Mutations in a minibinder against a SnoaL-like domain-containing protein

The target is a SnoaL-like domain-containing protein.

Target sequence: MRTSEDRVSALEARLCLLEDEREIGRLVASYGPFVDSGDAEAVAALWIPDGVYDVDGLYMEGRDDIIAMVGSRTHQGFIAGGCAHFQGPVHVTVQGDEATAVSYSQLILSRDNEFQVHRVTAHHWRFVRTDEGWKVSRRTSRALDGNPAAHELLKAGTRGAPATRPTTSSPTAATSPAGSSAVEPA

Starting binder sequence: QTKRLNPNADIKDPNFRDQARNIVVSYYAAKGDPDPYNLASHGIDIDGMSDEELRDFLDDFMSENFSFV

In silico complex, binder last:
Amino acid sequence: MRTSEDRVSALEARLCLLEDEREIGRLVASYGPFVDSGDAEAVAALWIPDGVYDVDGLYMEGRDDIIAMVGSRTHQGFIAGGCAHFQGPVHVTVQGDEATAVSYSQLILSRDNEFQVHRVTAHHWRFVRTDEGWKVSRRTSRALDGNPAAHELLKAGTRGAPATRPTTSSPTAATSPAGSSAVEPA
Amino acid sequence: QTKRLNPNADIKDPNFRDQARNIVVSYYAAKGDPDPYNLASHGIDIDGMSDEELRDFLDDFMSENFSFV
């Protein structure tokens, strides 16, 4: 039996879902402007305090690591030469207080009075709802250069599933030669 | 399990050479290289570089392969 109170509750649930999707979209869209302008604190604030950013195995844990990435020699070199981290639209799945997304990005560099697409990347995102709104809990990024790991991110993200690691064997990347391909890159 | 890597490796750090090696090895491991410690197969000889040469190499390597983020 559907009362006026039941109809209002259903409409509120639909509105909340739309607002969640919009907020997450704005969060992802803000990454490029923040990182390209060198606003390290704004970039890091997109994550929860102990959030993770894993770019081809360059594993950042916590906001201090993300701040350090923005201040790094490599990133500051990109800013000085001219760069855009152009974020594509996100495919988002919201489930209560958690969300999963997948997106593409292009890193565009200004070189020799031309603009060059330097890299195309697949991103898998995990979000959690906090008292301050939606925040990134984990972002996993893999170059779309034929590496199957990038394809797995796209598959998982469109299904709202967590990013998965290859097999149970996981030797450290810093150790002697391993017979396993399960190690995540920097 | 992924080990933390220092994106700001510094030639004054006594662990600089190991940090640089870890970054390069981690990259090839992520690409699915069956033997990521065999850097010679990619034309890379970290032990044959001075610290300054390694710093320059690492800057180039990161710029070309970790389109940051």

All structures and effects described here are predictions from a structural model, plausible but not checked by experiment.

1. The binder mutation M62→L leaves predicted binding essentially unchanged. M62 sits in the binder's second helix and rests against target T74, and leucine does the same. Elsewhere, binder S67 gains a hydrogen bond to target T121, while the backbone of binder V69 loses its bond to target Y31. Either nonpolar side chain seems adequate for covering the threonine. The starting design remains the parent sequence, the best so far and the one on which the next mutant is built.

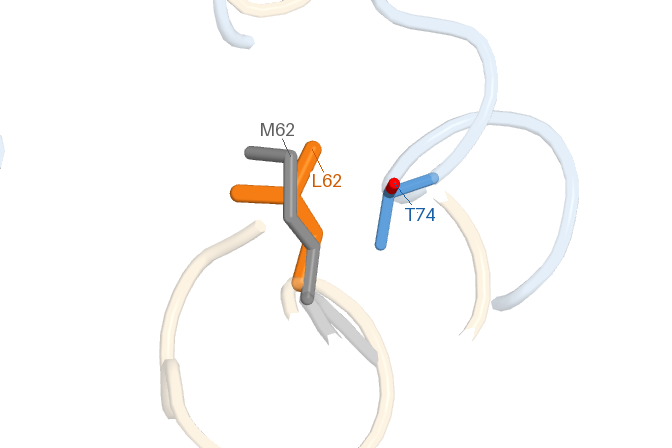
M62→L beside target T74, with the old side chain in gray, the new one in orange and the target in blue. Dashes in these pictures mark polar contacts in a single prediction; the text follows the consensus of the predictions, so the two can differ.

2. Together, Q1→V, I23→Y and Y37→L are predicted to diminish binding. In the parent sequence, Q1 at the N-terminus and I23 in the first helix make no lasting contact with the target, and loop residue Y37 only grazes target T172 and A173. The mutant cannot be placed reliably on the target, and the sparse original contacts do not explain why. None of these mutations is kept.

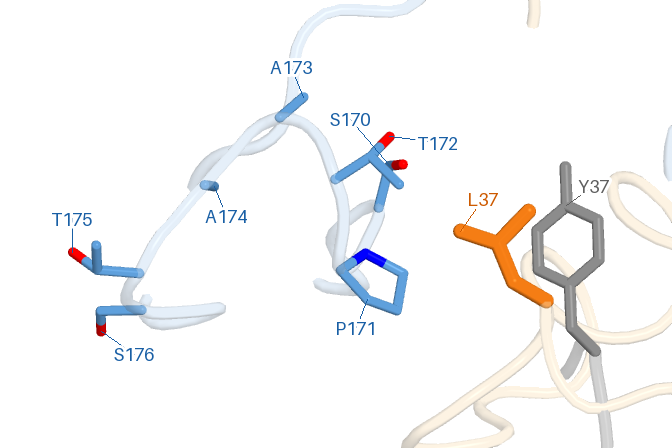
Y37→L with the target stretch from S170 to S176.

3. Combining T2→Q with V69→A gives a predicted gain. At the binder's C-terminus, V69 lies against target Y53 and hydrogen-bonds through its backbone to target Y31. With alanine, the backbone bonds instead to target Y53, Q87 and R139. Near the N-terminus, binder T2 contacts target Y59 and E184, whereas glutamine merely brushes target R165. The whole binder also shifts: its L5 forms a backbone-to-backbone hydrogen bond with target Y59, and its S26 and A30 meet target G57 and R142, respectively. A smaller side chain may let the chain end settle among polar partners, although the two mutations are not tested separately. Both enter the parent sequence.

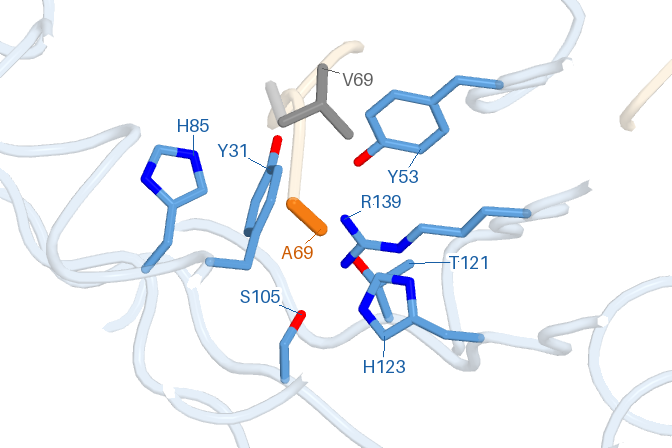
V69→A among target residues including Y31, Y53, T121 and R139.

4. The mutant carrying R4→I and M62→H shows a predicted loss. R4, in the binder's N-terminal loop, lies against target E61 and forms a salt bridge with target D65, while binder M62 now touches target L58 and T74. No dependable pose emerges for the mutant. Isoleucine cannot supply the positive charge that suits this acidic patch, and histidine is more polar than the methionine or leucine accepted at position 62, so either could be responsible. The parent sequence stays as it is.

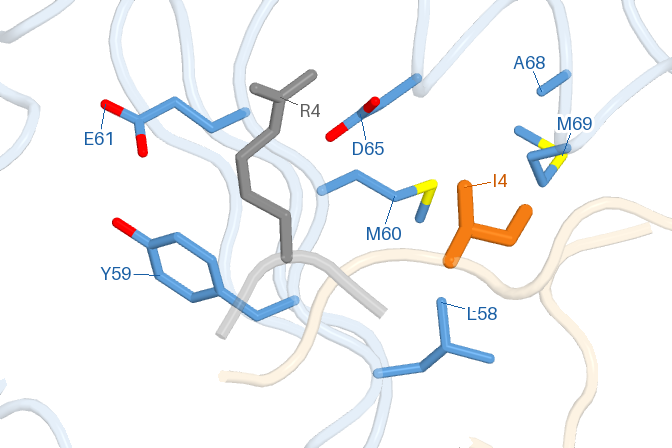
R4→I, laid onto the parent's pose, near target Y59, E61 and D65.

5. K3→D paired with S67→Q is predicted to diminish binding. Binder K3 only skims target Y59. S67, in the binder's C-terminal tail, is more closely engaged, fitting against target L107 and R119 while its backbone hydrogen-bonds to target H85. The mutant's position is too uncertain for its contacts to be read. Glutamine may be too long for the space that serine occupies, and aspartate may be unwelcome near the target's acidic patch. Neither is carried forward.

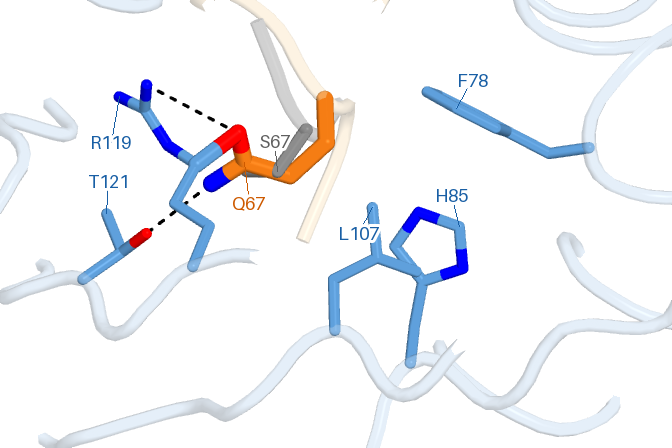
S67→Q with target F78, H85, L107, R119 and T121.

6. Introducing R4→G, S63→L and A69→T produces a predicted loss. All three positions contact the target in the parent sequence: R4 pairs with target D65, the backbone of S63 in the second helix bonds to target H118, and the backbone of A69 bonds to target Y53, Q87 and R139. The model finds no convincing placement for the mutant. Glycine cannot make the salt bridge, and threonine restores a branched, valine-like shape at the chain end. Both are plausible costs, but the bulkier leucine could also contribute. The set is dropped.

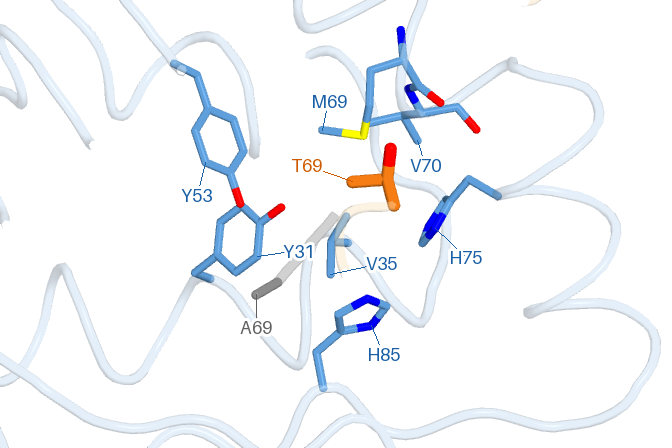
A69→T, overlaid on the parent's pose, near target Y31, Y53, H75 and H85.

7. The single mutation N22→D brings a large predicted gain. Position 22 lies in the binder's first helix, and neither asparagine nor aspartate makes steady contact with the target. The differences appear in the N-terminal loop, where binder R4 now reaches target Y59, binder P7 settles against target M60 and A68, and binder N8 gives up a hydrogen bond to the backbone of target A68. The gain belongs to this mutation, but no direct contact explains it. The new negative charge might act within the binder, influencing how that loop is held. D22 joins the parent sequence.

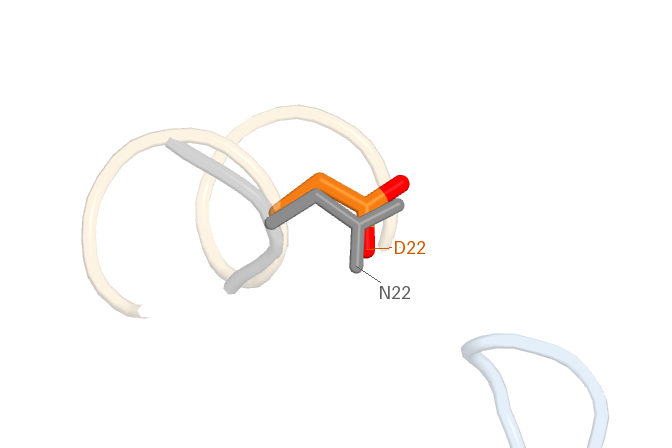
N22→D, with no target residue close enough to be drawn.

8. A30→Y, N65→G and A69→M together are predicted to diminish binding greatly. In the parent sequence, A30 of the first helix sits against target D56, the backbone of N65 at the end of the second helix bonds to target R119, and A69 holds its backbone bonds at the chain end. The mutant has no trustworthy pose. Tyrosine and methionine may crowd places where alanine fits, while glycine may loosen the helix leading into the tail. Their shares cannot be separated, and all are discarded.

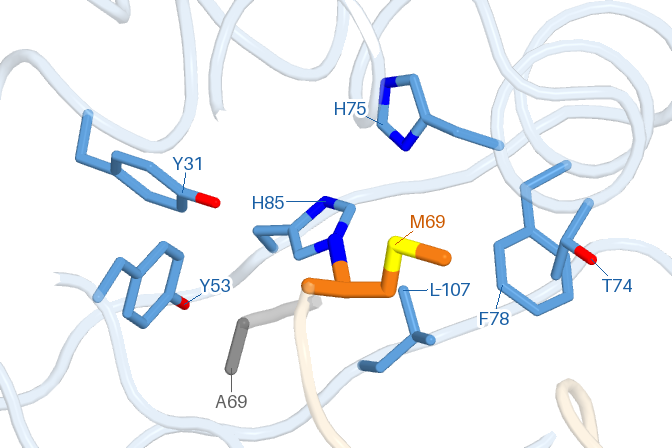
A69→M amid target residues including Y31, Y53, F78 and H85.

9. With E64→L and F68→W, the result is a predicted loss. The backbone of binder E64, in the second helix, bonds to target R119, whereas leucine has only glancing contact with target H118 and R119. In the tail, binder F68 nestles among target V55, L58, M69 and T74, a largely nonpolar surface suited to a phenyl ring. Tryptophan loses the V55 contact, though its backbone keeps a bond to target Y31 and adds another to target Y53. Binder A69 loses its own bond to that Y53, and binder K31 gains a backbone bond to target N147. The larger ring may disturb the tail's fit, but the change at position 64 could matter too. The parent sequence is retained.

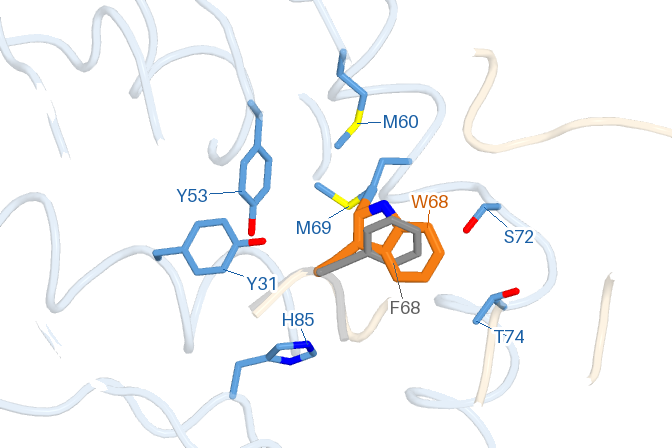
F68→W with target Y31, Y53, M69 and T74 among its neighbors.

10. The pair D47→S and E64→D leads to a large predicted loss. Binder loop position 47 has no steady target contact before or after, and aspartate at 64 keeps the backbone bond to target R119. Farther off, binder P7 leaves target M60 and A68, and binder M62 leaves target L58. In exchange, binder I23 meets target L58, and binder N8 regains its bond to the backbone of target A68. This partly reverses the rearrangement seen with N22→D, which may matter, but contacts at the mutated positions do not account for the loss. Neither mutation is kept.

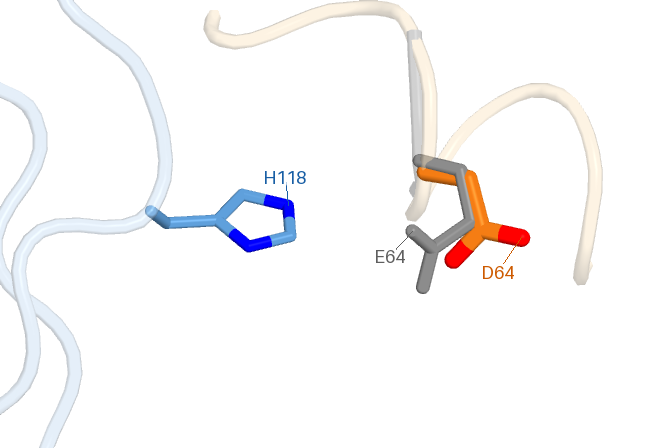
E64→D next to target H118.

11. A9→T combined with D33→G is predicted to diminish binding sharply. Both lie in binder loops. A9 has a faint contact with target R73 that threonine lacks, and position 33 engages the target in neither form. Binder P7 nevertheless loses touch with target A68, while target R73 loses its backbone hydrogen bond with binder N8 and its contact with binder R55. A branched threonine or a flexible glycine could alter loop shape, so the effect may be indirect. The parent sequence is unchanged.

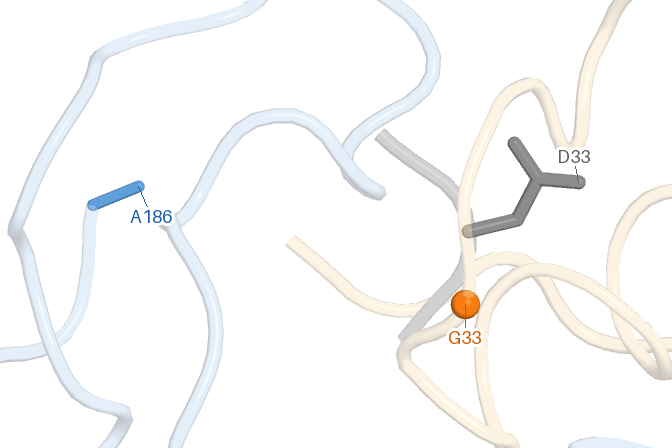
D33→G with target A186.

12. The combination of Q2→S, A9→P and Y37→D is predicted to boost binding. Binder Q2 by now rests on target Y59, and serine does likewise. Neither P9 nor D37 holds a steady target contact. Binder R4 slips away from target Y59, and binder L5 and P7 from target L58, so the contacts offer no evident reason for the gain. Proline restricts the backbone and might steady the N-terminal loop in a way threonine does not, but no mutant isolates it. All three mutations pass into the parent sequence.

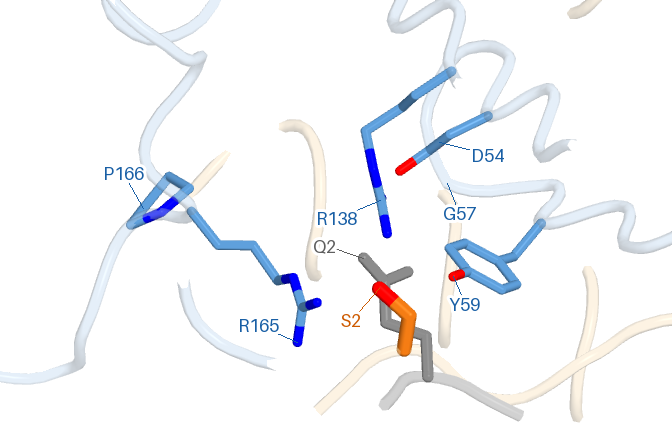
Q2→S near target D54, G57, Y59 and R165.

13. A30→L, D59→R and F68→L jointly give a large predicted loss. In the parent sequence, A30 fits against target D56 and R142, D59 in the second helix forms a salt bridge with target R73, and F68 is surrounded by target V55, L58, M60, M69 and T74. The mutant cannot be docked with confidence. Each mutation has a possible cost: added bulk at 30, a positive charge facing another at 59, and a smaller side chain replacing the ring at 68. None is adopted.

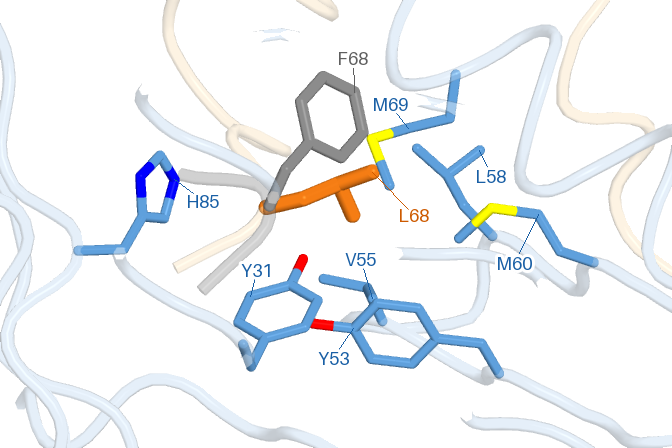
F68→L among target residues including V55, L58, M60 and M69.

14. N8→Y together with Y27→N is predicted to diminish binding. Binder N8 touches target S72 and hydrogen-bonds to the backbone of target R73; tyrosine touches both but lacks the bond. In the first helix the trade runs the other way, as binder Y27 leans on target D56 while asparagine bonds to that residue's backbone. Binder L5 and I23 gain contact with target L58, and binder P7 with target D65. However, binder K31 loses its salt bridge to target D145, and binder S67 parts from target H85 and L107. The new contacts apparently fail to compensate, and the parent sequence stands.

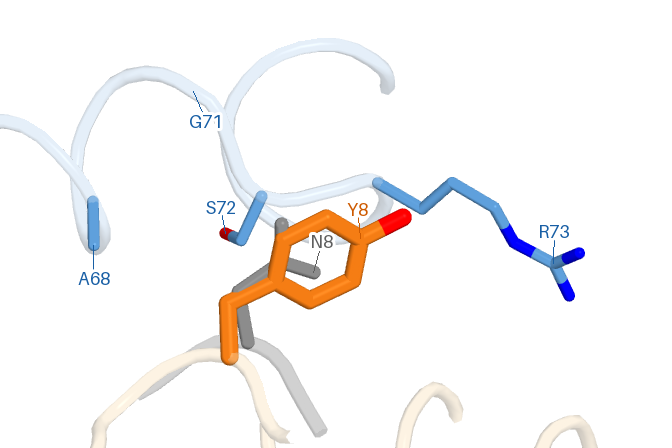
N8→Y beside target A68, G71, S72 and R73.

15. On its own, E64→S makes no appreciable difference to predicted binding. Serine preserves the backbone hydrogen bond to target R119, and neighboring binder S63 gains contact with target F78. The glutamate side chain thus appears dispensable. The losses in mutants 9 and 10 may therefore stem from the accompanying mutations, or from drawbacks particular to leucine and aspartate here. The parent sequence keeps E64.

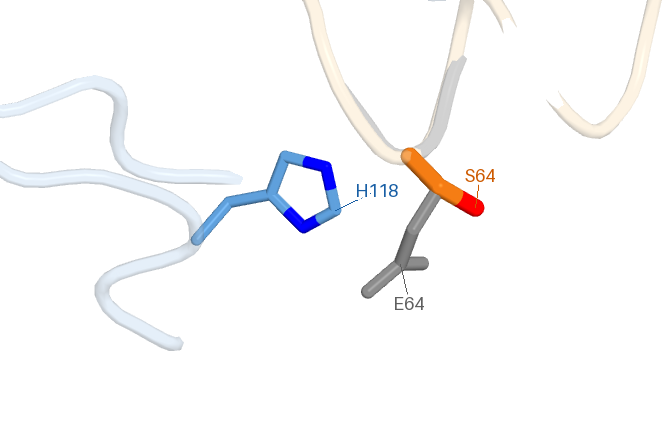
E64→S next to target H118.

The best design overall is mutant 12, which differs from the start by T2→S, A9→P, N22→D, Y37→D and V69→A. It represents a large predicted gain over the starting binder, and its interface is modelled with confidence.

Final binder sequence: QSKRLNPNPDIKDPNFRDQARDIVVSYYAAKGDPDPDNLASHGIDIDGMSDEELRDFLDDFMSENFSFA

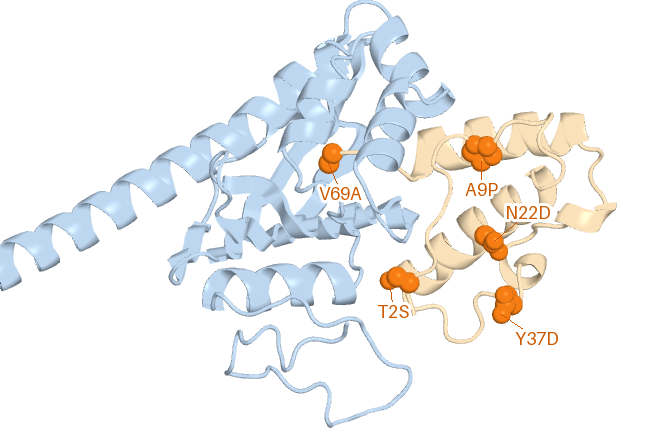
The whole final complex, with the target in pale blue, the binder in pale orange and the side chains that differ from the start as orange spheres.

The predictions favor a binder whose C-terminal tail fits closely and offers its backbone to target Y31, Y53, H85, Q87 and R139. The preferred pattern is a small serine at 67, phenylalanine at 68 against the nonpolar surface around target L58 and M69, and a small alanine at 69. Just before the tail, binder positions 63 and 64 bond through their backbones to target H118 and R119, with glutamate or serine serving at 64. Binder position 62 accepts either methionine or leucine against target T74.

Around the tail, the favored design pairs opposite charges: binder R4 with target D65, binder K31 with target D145, and binder D59 with target R73. Its first helix presents an aromatic Y27 and a small A30 to target D56. Its N-terminal loop bonds to the target's backbone through L5 and N8 and lays P7 on a nonpolar patch. Away from the interface, the predictions clearly favor aspartate at 22, while P9 and D37 are supported only as a group with S2.

The predictions argue against enlarging binder positions 30, 67 or 69, replacing F68 with tryptophan or leucine, and removing or reversing the charges at 4 and 59. Each of these cautions comes from mutants with several mutations, so the cost of any one substitution remains an inference.